# Reading an antibody interface with a PASTA domain

The starting design is an antibody Fv set against a helix and a neighbouring strand of a PASTA domain-containing protein from Actinomycetes. All structures and binding outcomes here are computed, not measured.

Target: MTSQAGGSTQLHSNDPATKVGAFYLDALAEQGWTTTSKYQGQHSTNVVAKRGREGVTVQVSPSGSGSSISVTTYPVP

Starting design: VH: DVQLQESGPSLVKPSQTLSLTCSVTGDTIKNGYYSWIRKFPGNRLEYMGFVNPNGEVIYNPSLKSRISITRDTSKNQYYLDLNSVTTEDTATYYCANRLGLYWGQGTLVTVSA VL: DIVLTQSPATLSVTPGNSVSLSCRASQSVELDLHWYQQKSHESPRLLIKYASVLVSGIPSRFSGSGSGTDFTLSINSVETEDFGMYFCQQRDNSRYTFGGGTKLEIK

In silico complex, binder last:
């Protein structure tokens, strides 16, 4: 039985999306997440990962001269 | 900064257990993934396994019946035990973080009668 | 296991010239492909992560490209310090494997 719905956080970076995307892929791996789906293009990165019964999705998109990051967590089966 | 150092015997007899220690400074092993990799004569690298922050271990399946990776977070050390070694286990053994950014210097372990 | 096939096995080059090293995966690894250099008597050194992201402190003459199954490490204007072994590594599905390596040597 899941006891908590997920959460969402919006962040910004002055770095381009490819660099920010690589940072999050490494940070998730360092925190024990297993990437289950990813896309990394010139202008955006989307990462879906799980750790046990937790899920996370990270979306990196252009924002001005830098990047916008959305981090969403949720339970998984 | 982050430093890893392997220690243990350089010579092990066939059928014994190869045991190595990796000492980590500059980082707390509870916070990341830490791994063992070996390099055989002839320059072939083999990933042996890693321990995650929760203490869970993922092993290379080819070694799964013989390998154990453990850690002691109070000493900031993690360990490799490889049972029932043969001369084919002769290699240079490295500890490294999972991301591959920090490696120990490597220690040659020879398995010989 | 995902098999990584590196070619050529040996690449002879005169310093100042440029080279490309190939790594091919037996199935798609998307961008989860990484390149290491290992010189004699040294530990591996990570050069490129996620196919194309240069690691901090690595000279800009190194670059990486590719996705899926076909990957390339390029060295623009090889320097004498660049000779040694080069390995690709994939990290997909926690079943990490290395390629067999390419030896870069002086011509």
């Amino acid at each position: 039985m899941t006891s908590q719905a997920g959460g969402s956080t919006q962040l910004h970076s002055n770095d381009p999306a490819t660099k920010v995307g690589a940072f999050y892929l490494d940070a998730l791996a360092e925190q024990g997440w297993t990437t289950t789906s990813k896309y990394q293009g010139q202008h955006s990165t989307n990462v879906v990962a799980k750790r046990g019964r937790e899920g996370v999705t990270v979306q990196v998109s252009p924002s001005g001269s830098g990047s916008s990051i959305s981090v969403t967590t949720y339970p998984v089966p | 900064d982050v430093q890893l150092q392997e220690s243990g015997p350089s010579l092990v007899k066939p059928s014994q257990t190869l045991s190595l220690t990796c000492s980590v400074t500059g980082d707390t092993i509870k916070n990341g993934y830490y791994s063992w990799i070996r390099k055989f004569p002839g320059n072939r690298l083999e990933y042996m396994g890693f321990v995650n922050p929760n203490g869970e271990v993922i092993y290379n399946p080819s070694l799964k019946s013989r390998i154990s990776i453990t850690r002691d977070t109070s000493k900031n050390q993690y360990y490799l035990d490889l049972n029932s070694v043969t001369t084919e286990d002769t290699a240079t053994y490295y500890c490294a973080n999972r991301l591959g950014l920090y490696w120990g210097q490597g220690t040659l372990v020879t398995v010989s009668a | 296991d995902i098999v990584l096939t590196q070619s050529p096995a040996t690449l002879s080059v005169t310093p100042g010239n440029s080279v490309s090293l190939s790594c091919r995966a037996s199935q798609s690894v998307e961008l989860d492909l990484h390149w290491y250099q290992q010189k004699s008597h040294e530990s591996p050194r990570l050069l490129i992560k996620y196919a194309s992201v240069l690691v901090s402190g690595i000279p800009s003459r190194f670059s990486g490209s590719g996705s899926g199954t076909d990957f390339t490490l390029s060295i623009n204007s090889v320097e004498t310090e660049d000779f040694g072994m080069y390995f690709c590594q994939q990290r997909d599905n926690s079943r990490y494997t290395f390629g067999g390596g390419t030896k870069l040597e002086i011509k």

Numbering is sequential along each chain. Binder residues are marked VH or VL.

Along the helix, VL Tyr50 lies against target Ala22, Leu25 and Asp26, hydrogen-bonding to the last, while framework VL Lys49 forms a salt bridge with that aspartate. VH Leu99 covers target Asp26 and Glu30, VH Tyr33 meets target Ala29, and VH Pro53 rests on target Gly32 just beyond the helix. On the strand, VL Asp32 pairs with target Lys38, and VL Leu31 touches target Gln40.

## VL Asp92→Trp

Problem: VL Asp92, in CDR-L3, has no steady target contact. Would tryptophan hurt the predicted grip?

Solution: Yes, it would weaken it greatly. The mutant cannot be placed reliably. The old contacts offer no explanation, though losing negative charge near target Lys38 may matter.

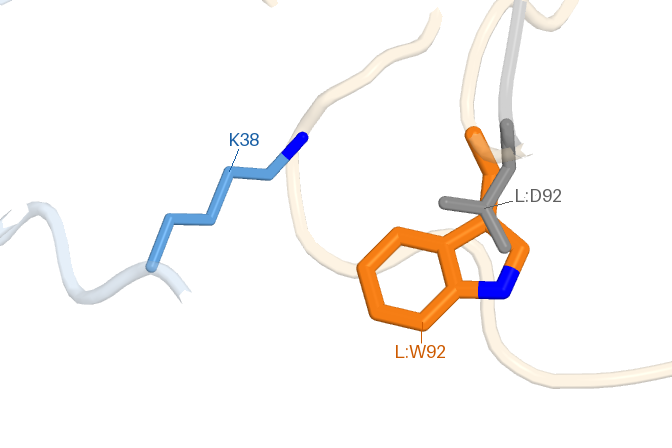
VL Asp92→Trp overlaid on the earlier pose near target Lys38, with the old side chain gray, the new orange and the target blue. Dashes in these pictures mark polar contacts in a single prediction; the text counts only contacts that most of the models share.

## VH Pro53→His/Arg98→Val/Leu99→Arg/VL Tyr50→Asn

Problem: VH Pro53 touches target Gly32, VH Arg98 grazes target Ala29, and VH Leu99 and VL Tyr50 cover the helix. Do these mutations enhance predicted affinity?

Solution: No, it is greatly diminished, and no dependable pose emerges. Stripping hydrophobic cover from the helix is a plausible cause, but no single mutation can be blamed.

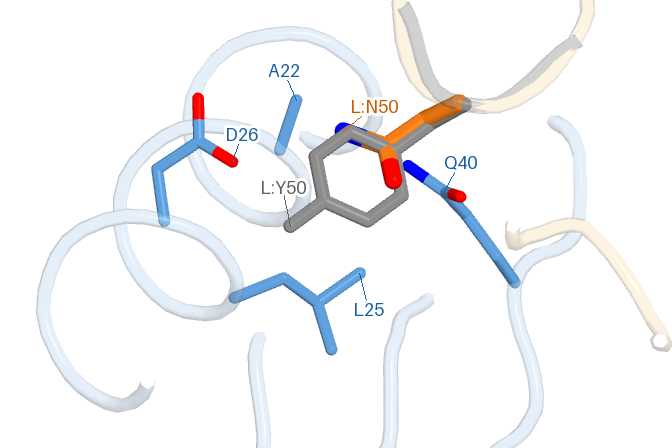
VL Tyr50→Asn overlaid on the earlier pose, with target Ala22, Leu25, Asp26 and Gln40.

## VL Glu30→Asp

Problem: VL Glu30, in CDR-L1, brushes target Lys38. Before ordering the aspartate mutant, should we expect binding to suffer?

Solution: Yes, predicted binding suffers and the pose becomes uncertain. Aspartate keeps the charge with less reach, but so faint a contact hardly explains the loss.

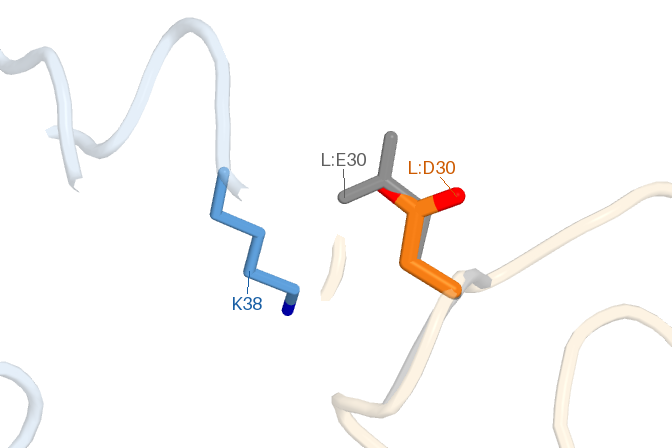
VL Glu30→Asp overlaid on the earlier pose, beside target Lys38.

## VL Lys49→Phe/Tyr50→Val

Problem: Both residues bond to target Asp26, and VL Tyr50 also covers target Ala22 and Leu25. Would these replacements hurt the modelled grip?

Solution: Yes, severely, leaving no trustworthy pose. Neither new side chain can donate a hydrogen bond, so the target aspartate probably loses its partners.

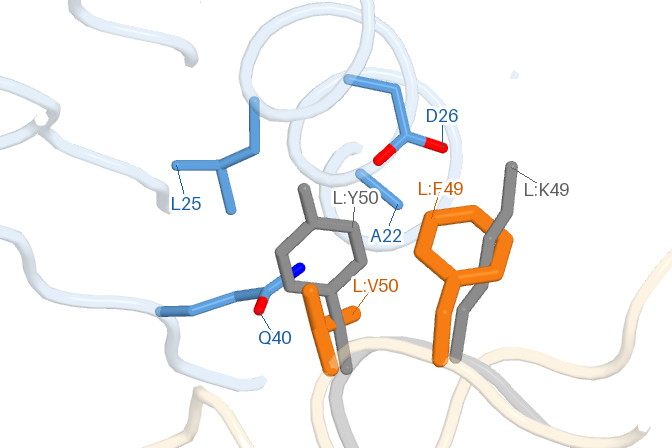
VL Lys49→Phe/Tyr50→Val overlaid on the earlier pose, with target Ala22, Leu25, Asp26 and Gln40.

## VH Leu99→Ile

Problem: VH Leu99, in CDR-H3, lies against target Asp26 and Glu30. Does isoleucine enhance predicted affinity?

Solution: No, it is comparable, and the working design stays. Isoleucine keeps those contacts, and VL Ser67 gains a hydrogen bond to target Gln42. Either isomer seems to fill the space.

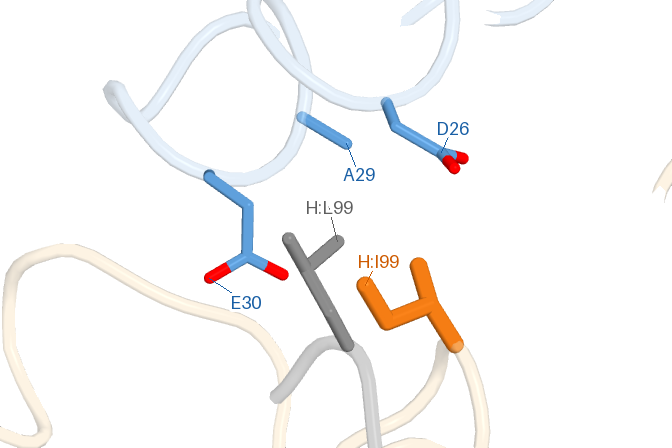
VH Leu99→Ile beside target Asp26, Ala29 and Glu30.

## VH Tyr33→Ser

Problem: VH Tyr33, in CDR-H1, leans on target Ala29. Before ordering serine here, should we expect it to hurt binding?

Solution: No, it is predicted to help, and this becomes the working design. Serine hydrogen-bonds to the backbone of target Ala29. VH Asn52, Pro53 and Arg98 gain contact with target Gly32, Gln31 and Ala29, respectively. Removing the ring probably lets VH settle closer to the helix end, where backbone carbonyls are available to a small donor.

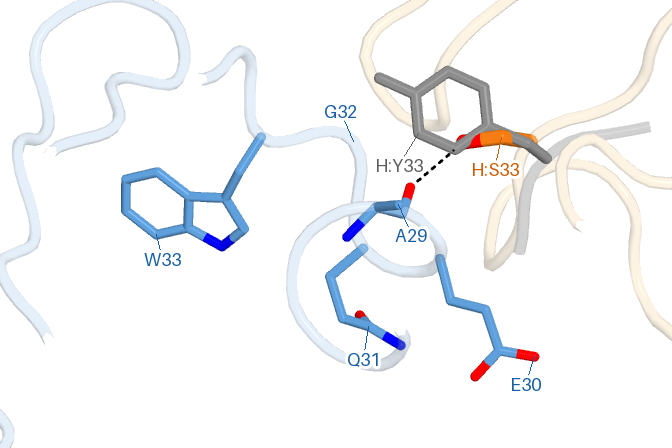
VH Tyr33→Ser with target residues Ala29 through Trp33.

## VH Asn52→Asp/VL Arg91→Lys

Problem: VH Asn52 rests on target Gly32, and VL Arg91 skims target Asp26. Would this pair hurt the predicted grip?

Solution: Yes, it would weaken it. Neither replacement holds a target contact, and VH Ser33 and Arg98 lose their hydrogen bonds to the target Ala29 backbone. An acid may sit poorly near carbonyls, though the shorter lysine could also contribute.

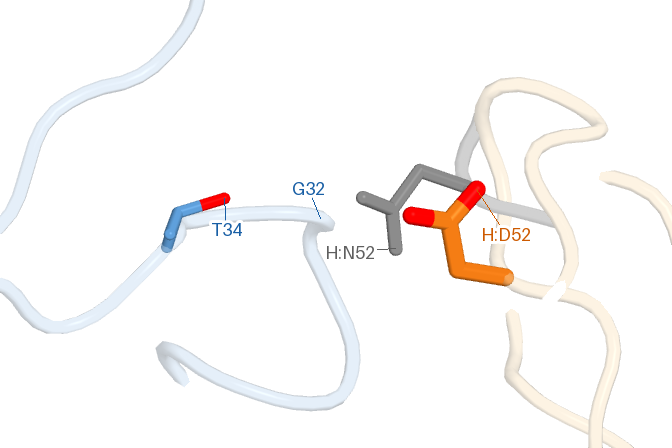
VH Asn52→Asp near target Gly32 and Thr34.

## VH Gly32→Lys

Problem: VH Gly32, in CDR-H1, only grazes target Glu30. Does lysine enhance computed affinity?

Solution: No, it is comparable, so glycine stays. Lysine lies along target Glu30 without a salt bridge, and VH Ser33 gains a backbone-to-backbone hydrogen bond with that glutamate. Added contact need not mean added affinity.

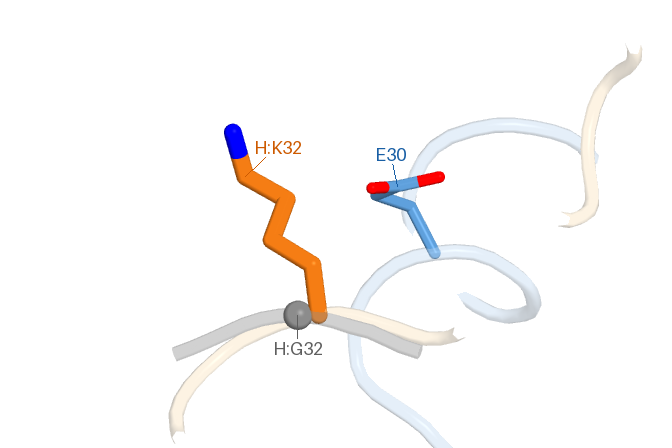
VH Gly32→Lys beside target Glu30.

## VH Asn52→Thr/Pro53→Tyr/Arg98→Leu/VL Asp92→Glu

Problem: VH Asn52 and Pro53 meet target Gly32, the proline also touching target Gln31. VH Arg98 bonds to the target Ala29 backbone, and VL Asp92 now pairs with target Lys38. Before ordering this mutant, should we expect weaker binding?

Solution: Yes, predicted binding suffers. VL Glu92 keeps the salt bridge and VH Tyr53 adds a hydrogen bond to target Arg51. However, VH Thr52 disengages, VH Leu98 scarcely reaches target Ala29, and VH Ser33 loses its bond there. The group probably loosens the fit at the helix end.

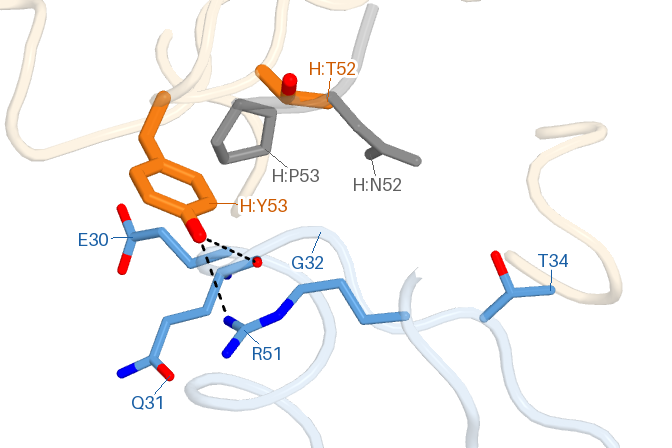
VH Asn52→Thr/Pro53→Tyr with target Glu30, Gln31, Gly32, Thr34 and Arg51.

## VL Tyr50→Met

Problem: VL Tyr50, in CDR-L2, covers target Ala22 and Leu25 and bonds to both side chain and backbone of target Asp26. Would methionine hurt the modelled grip?

Solution: Yes, it would weaken it. Methionine keeps the hydrophobic contacts but loses target Asp26, and gains elsewhere, including a salt bridge from VL Glu30 to target Lys38, do not compensate. The site apparently needs hydrogen bonding as well as bulk.

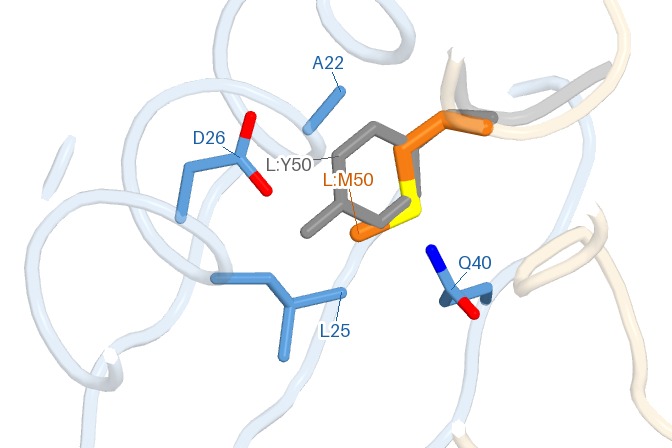
VL Tyr50→Met with target Ala22, Leu25, Asp26 and Gln40.

## VH Pro53→Asp/VL Leu31→Arg/Asp32→Arg/Tyr50→Ile

Problem: VH Pro53 touches target Gln31 and Gly32, VL Leu31 meets target Gln40 and Gly41, VL Asp32 pairs with target Lys38, and VL Tyr50 holds the helix. Does this mutant show enhanced predicted affinity?

Solution: No, it is sharply diminished, with no convincing pose. Arginines near target Lys38 probably repel it, and isoleucine lacks the tyrosine hydroxyl, but these effects cannot be separated.

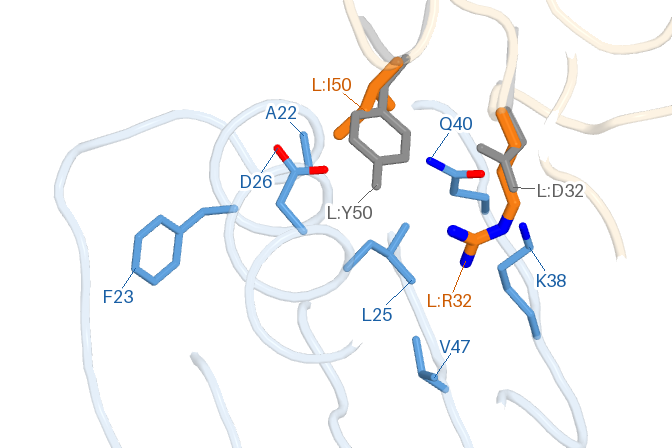
VL Asp32→Arg/Tyr50→Ile overlaid on the earlier pose, with target residues including Leu25, Asp26 and Lys38.

## VH Thr28→Ser/VL Val53→Ile

Problem: VH Thr28 has no steady contact, and VL Val53, in CDR-L2, brushes target Ala22. Before ordering this pair, should we expect it to hurt binding?

Solution: No, it is predicted to help, and both mutations enter the working design. VH Ser28 stays clear, while VL Ile53 lightly touches target Thr18, Lys19 and Ala22. Extra cover along the helix may help, but the contacts are faint and neither mutation is tested alone.

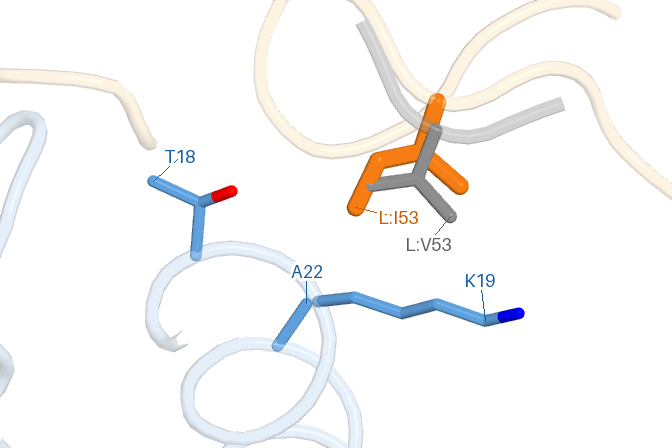
VL Val53→Ile near target Thr18, Lys19 and Ala22.

## VH Ile58→Tyr/VL Glu30→Asp

Problem: VH Ile58 makes no lasting contact. VL Glu30 now touches target Tyr39 and Gln40, bonding to the latter's backbone. Would these mutations hurt the predicted grip?

Solution: No, it should hold steady, and neither is kept. VH Tyr58 stays out of contact. VL Asp30 loses target Tyr39 but retains the Gln40 bond, which may explain why this background tolerates a mutation the starting design does not.

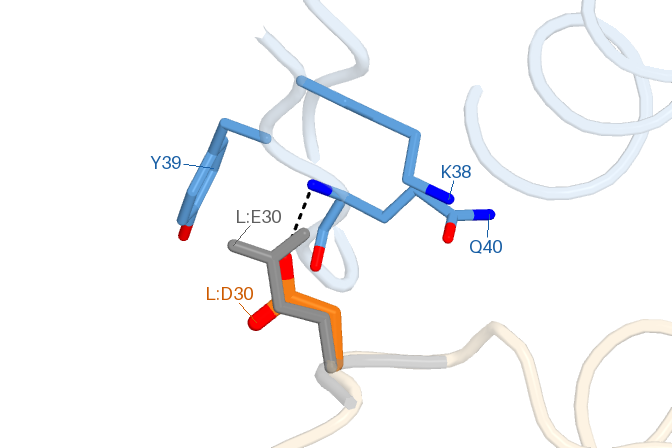
VL Glu30→Asp with target Lys38, Tyr39 and Gln40.

## VH Asn54→Gln/VL Asp92→Trp

Problem: VH Asn54, in CDR-H2, skims target Arg51 and Gly52, while VL Asp92 pairs with target Lys38. Does this mutant enhance computed affinity?

Solution: No, it is diminished. VH Gln54 reaches target Arg51 and bonds to the target Gln31 backbone, but VL Trp92 merely leans on target Lys38. The lost salt bridge is a likely cause, alongside lost hydrogen bonds from VH Asn52 and VL Asp32.

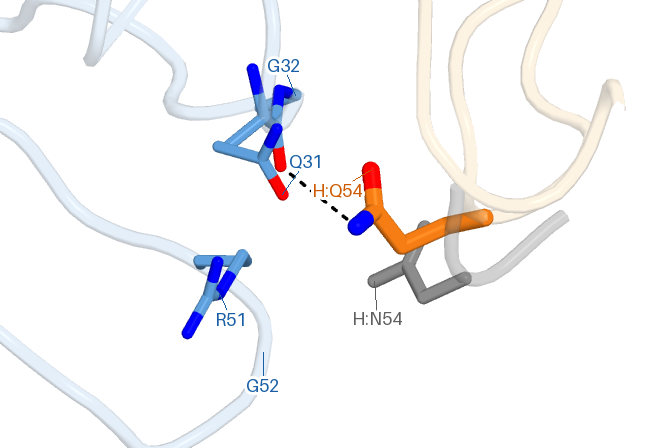
VH Asn54→Gln with target Gln31, Gly32, Arg51 and Gly52.

## VL Asp92→Trp in the current working design

Problem: VL Asp92 has its salt bridge to target Lys38. Before ordering tryptophan alone, should we expect it to hurt binding?

Solution: Yes, predicted binding suffers, despite new bonds from VH Ser33 to target Glu30. The ring touches the lysine but cannot balance its charge, and VL Asp32 loses its backbone bond to target Gln40. This mutation could therefore account for the preceding loss.

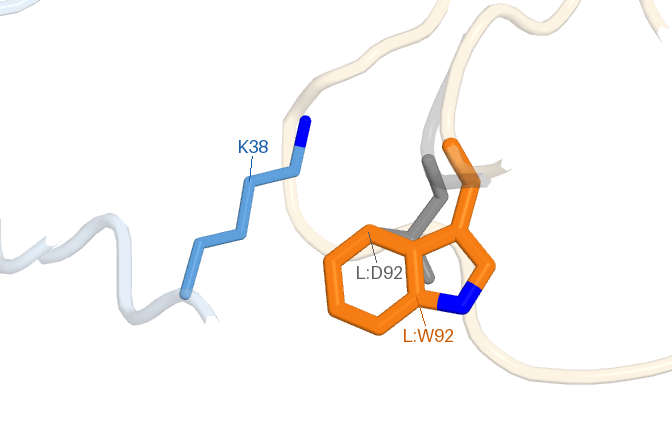
VL Asp92→Trp beside target Lys38.

## VH Gly32→Lys/VL Glu30→Asp

Problem: VH Gly32 grazes target Glu30, and VL Glu30 meets target Tyr39 and Gln40. Would changing both hurt the modelled grip?

Solution: No, it should hold steady, and the working design stands. As before, the lysine lies along target Glu30 and the aspartate keeps the bond to target Gln40, so little seems to change overall.

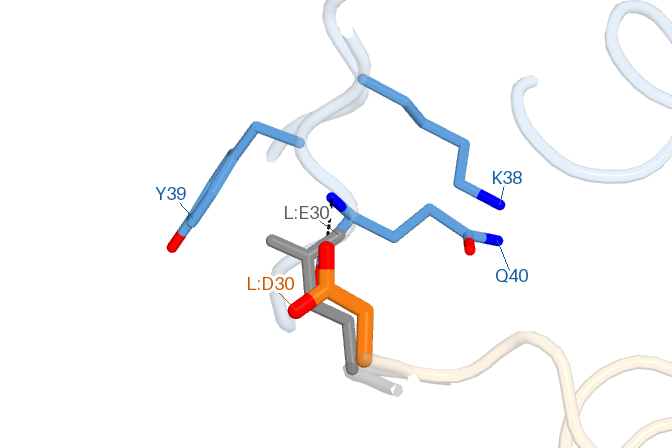
VL Glu30→Asp near target Lys38, Tyr39 and Gln40.

## VH Gly32→Lys/Asn52→Thr/Asn54→Gln/Arg98→Val

Problem: VH Gly32 and Asn54 lightly touch target Glu30 and Arg51, respectively. VH Asn52 and Arg98 bond to the backbone at target Gly32 and Ala29. Do these mutations enhance predicted affinity?

Solution: Yes, it is enhanced, and all are kept. VH Lys32 lies along target Glu30, VH Thr52 touches target Gly32, and VH Val98 fits against target Ala29 and Glu30. VH Gln54 bonds to the target Gln31 backbone and meets target Arg51, while VH Ser33 adds bonds to the target Glu30 backbone. A closer fit probably outweighs the bonds given up. Each mutation also appears in a neutral or losing mutant, so credit belongs to the combination.

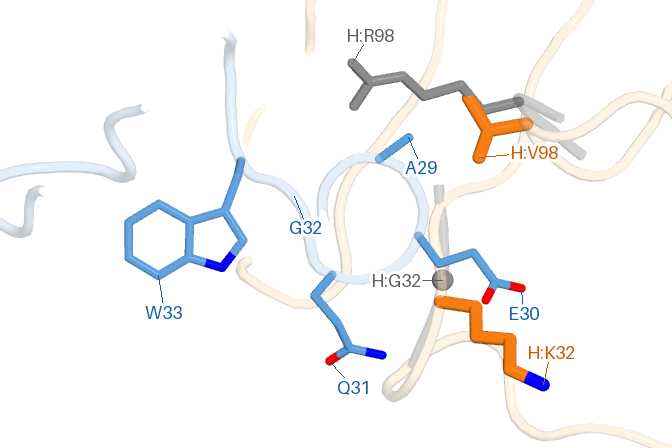
VH Gly32→Lys/Arg98→Val with target residues Ala29 through Trp33.

## What this target wants

That mutant is the best overall, with a confidently modelled interface and predicted binding far better than at the start. It carries VH Thr28→Ser/Gly32→Lys/Tyr33→Ser/Asn52→Thr/Asn54→Gln/Arg98→Val/VL Val53→Ile.

Final design: VH: DVQLQESGPSLVKPSQTLSLTCSVTGDSIKNKSYSWIRKFPGNRLEYMGFVTPQGEVIYNPSLKSRISITRDTSKNQYYLDLNSVTTEDTATYYCANVLGLYWGQGTLVTVSA VL: DIVLTQSPATLSVTPGNSVSLSCRASQSVELDLHWYQQKSHESPRLLIKYASILVSGIPSRFSGSGSGTDFTLSINSVETEDFGMYFCQQRDNSRYTFGGGTKLEIK

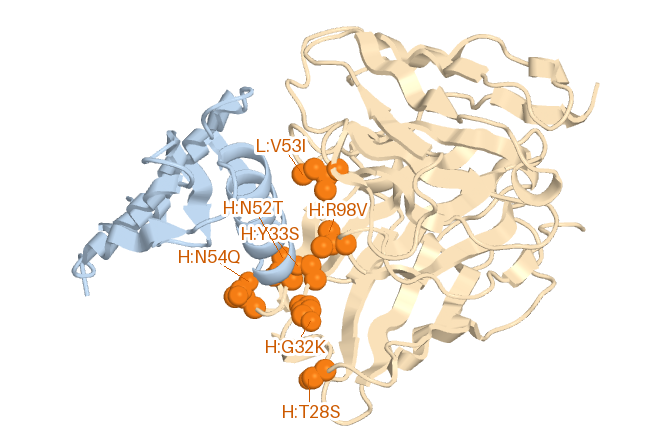
The final complex, with the target pale blue, the binder pale orange and side chains changed from the start as orange spheres.

Along the helix, the predictions favor tyrosine at VL 50, covering target Ala22 and Leu25 while bonding to Asp26. VL Lys49 and Arg91 supply positive charge to that aspartate, and leucine or isoleucine suits VH 99.

At the helix end, they favor a small hydrogen-bond donor at VH 33, facing the backbone of target Ala29 and Glu30. Around it, VH Lys32, Thr52, Gln54 and Val98 work as a set, with VH Pro53 retained.

On the strand, they favor acids at VL 32 and 92 for target Lys38, with VL Glu30 and Leu31 against target Gln40.

They disfavor tyrosine at VH 33, tryptophan at VL 92 and replacing VL Tyr50. Combinations that put positive charge near target Lys38 or acids at VH 52 or 53 also fare poorly, though those mutations are never tested alone.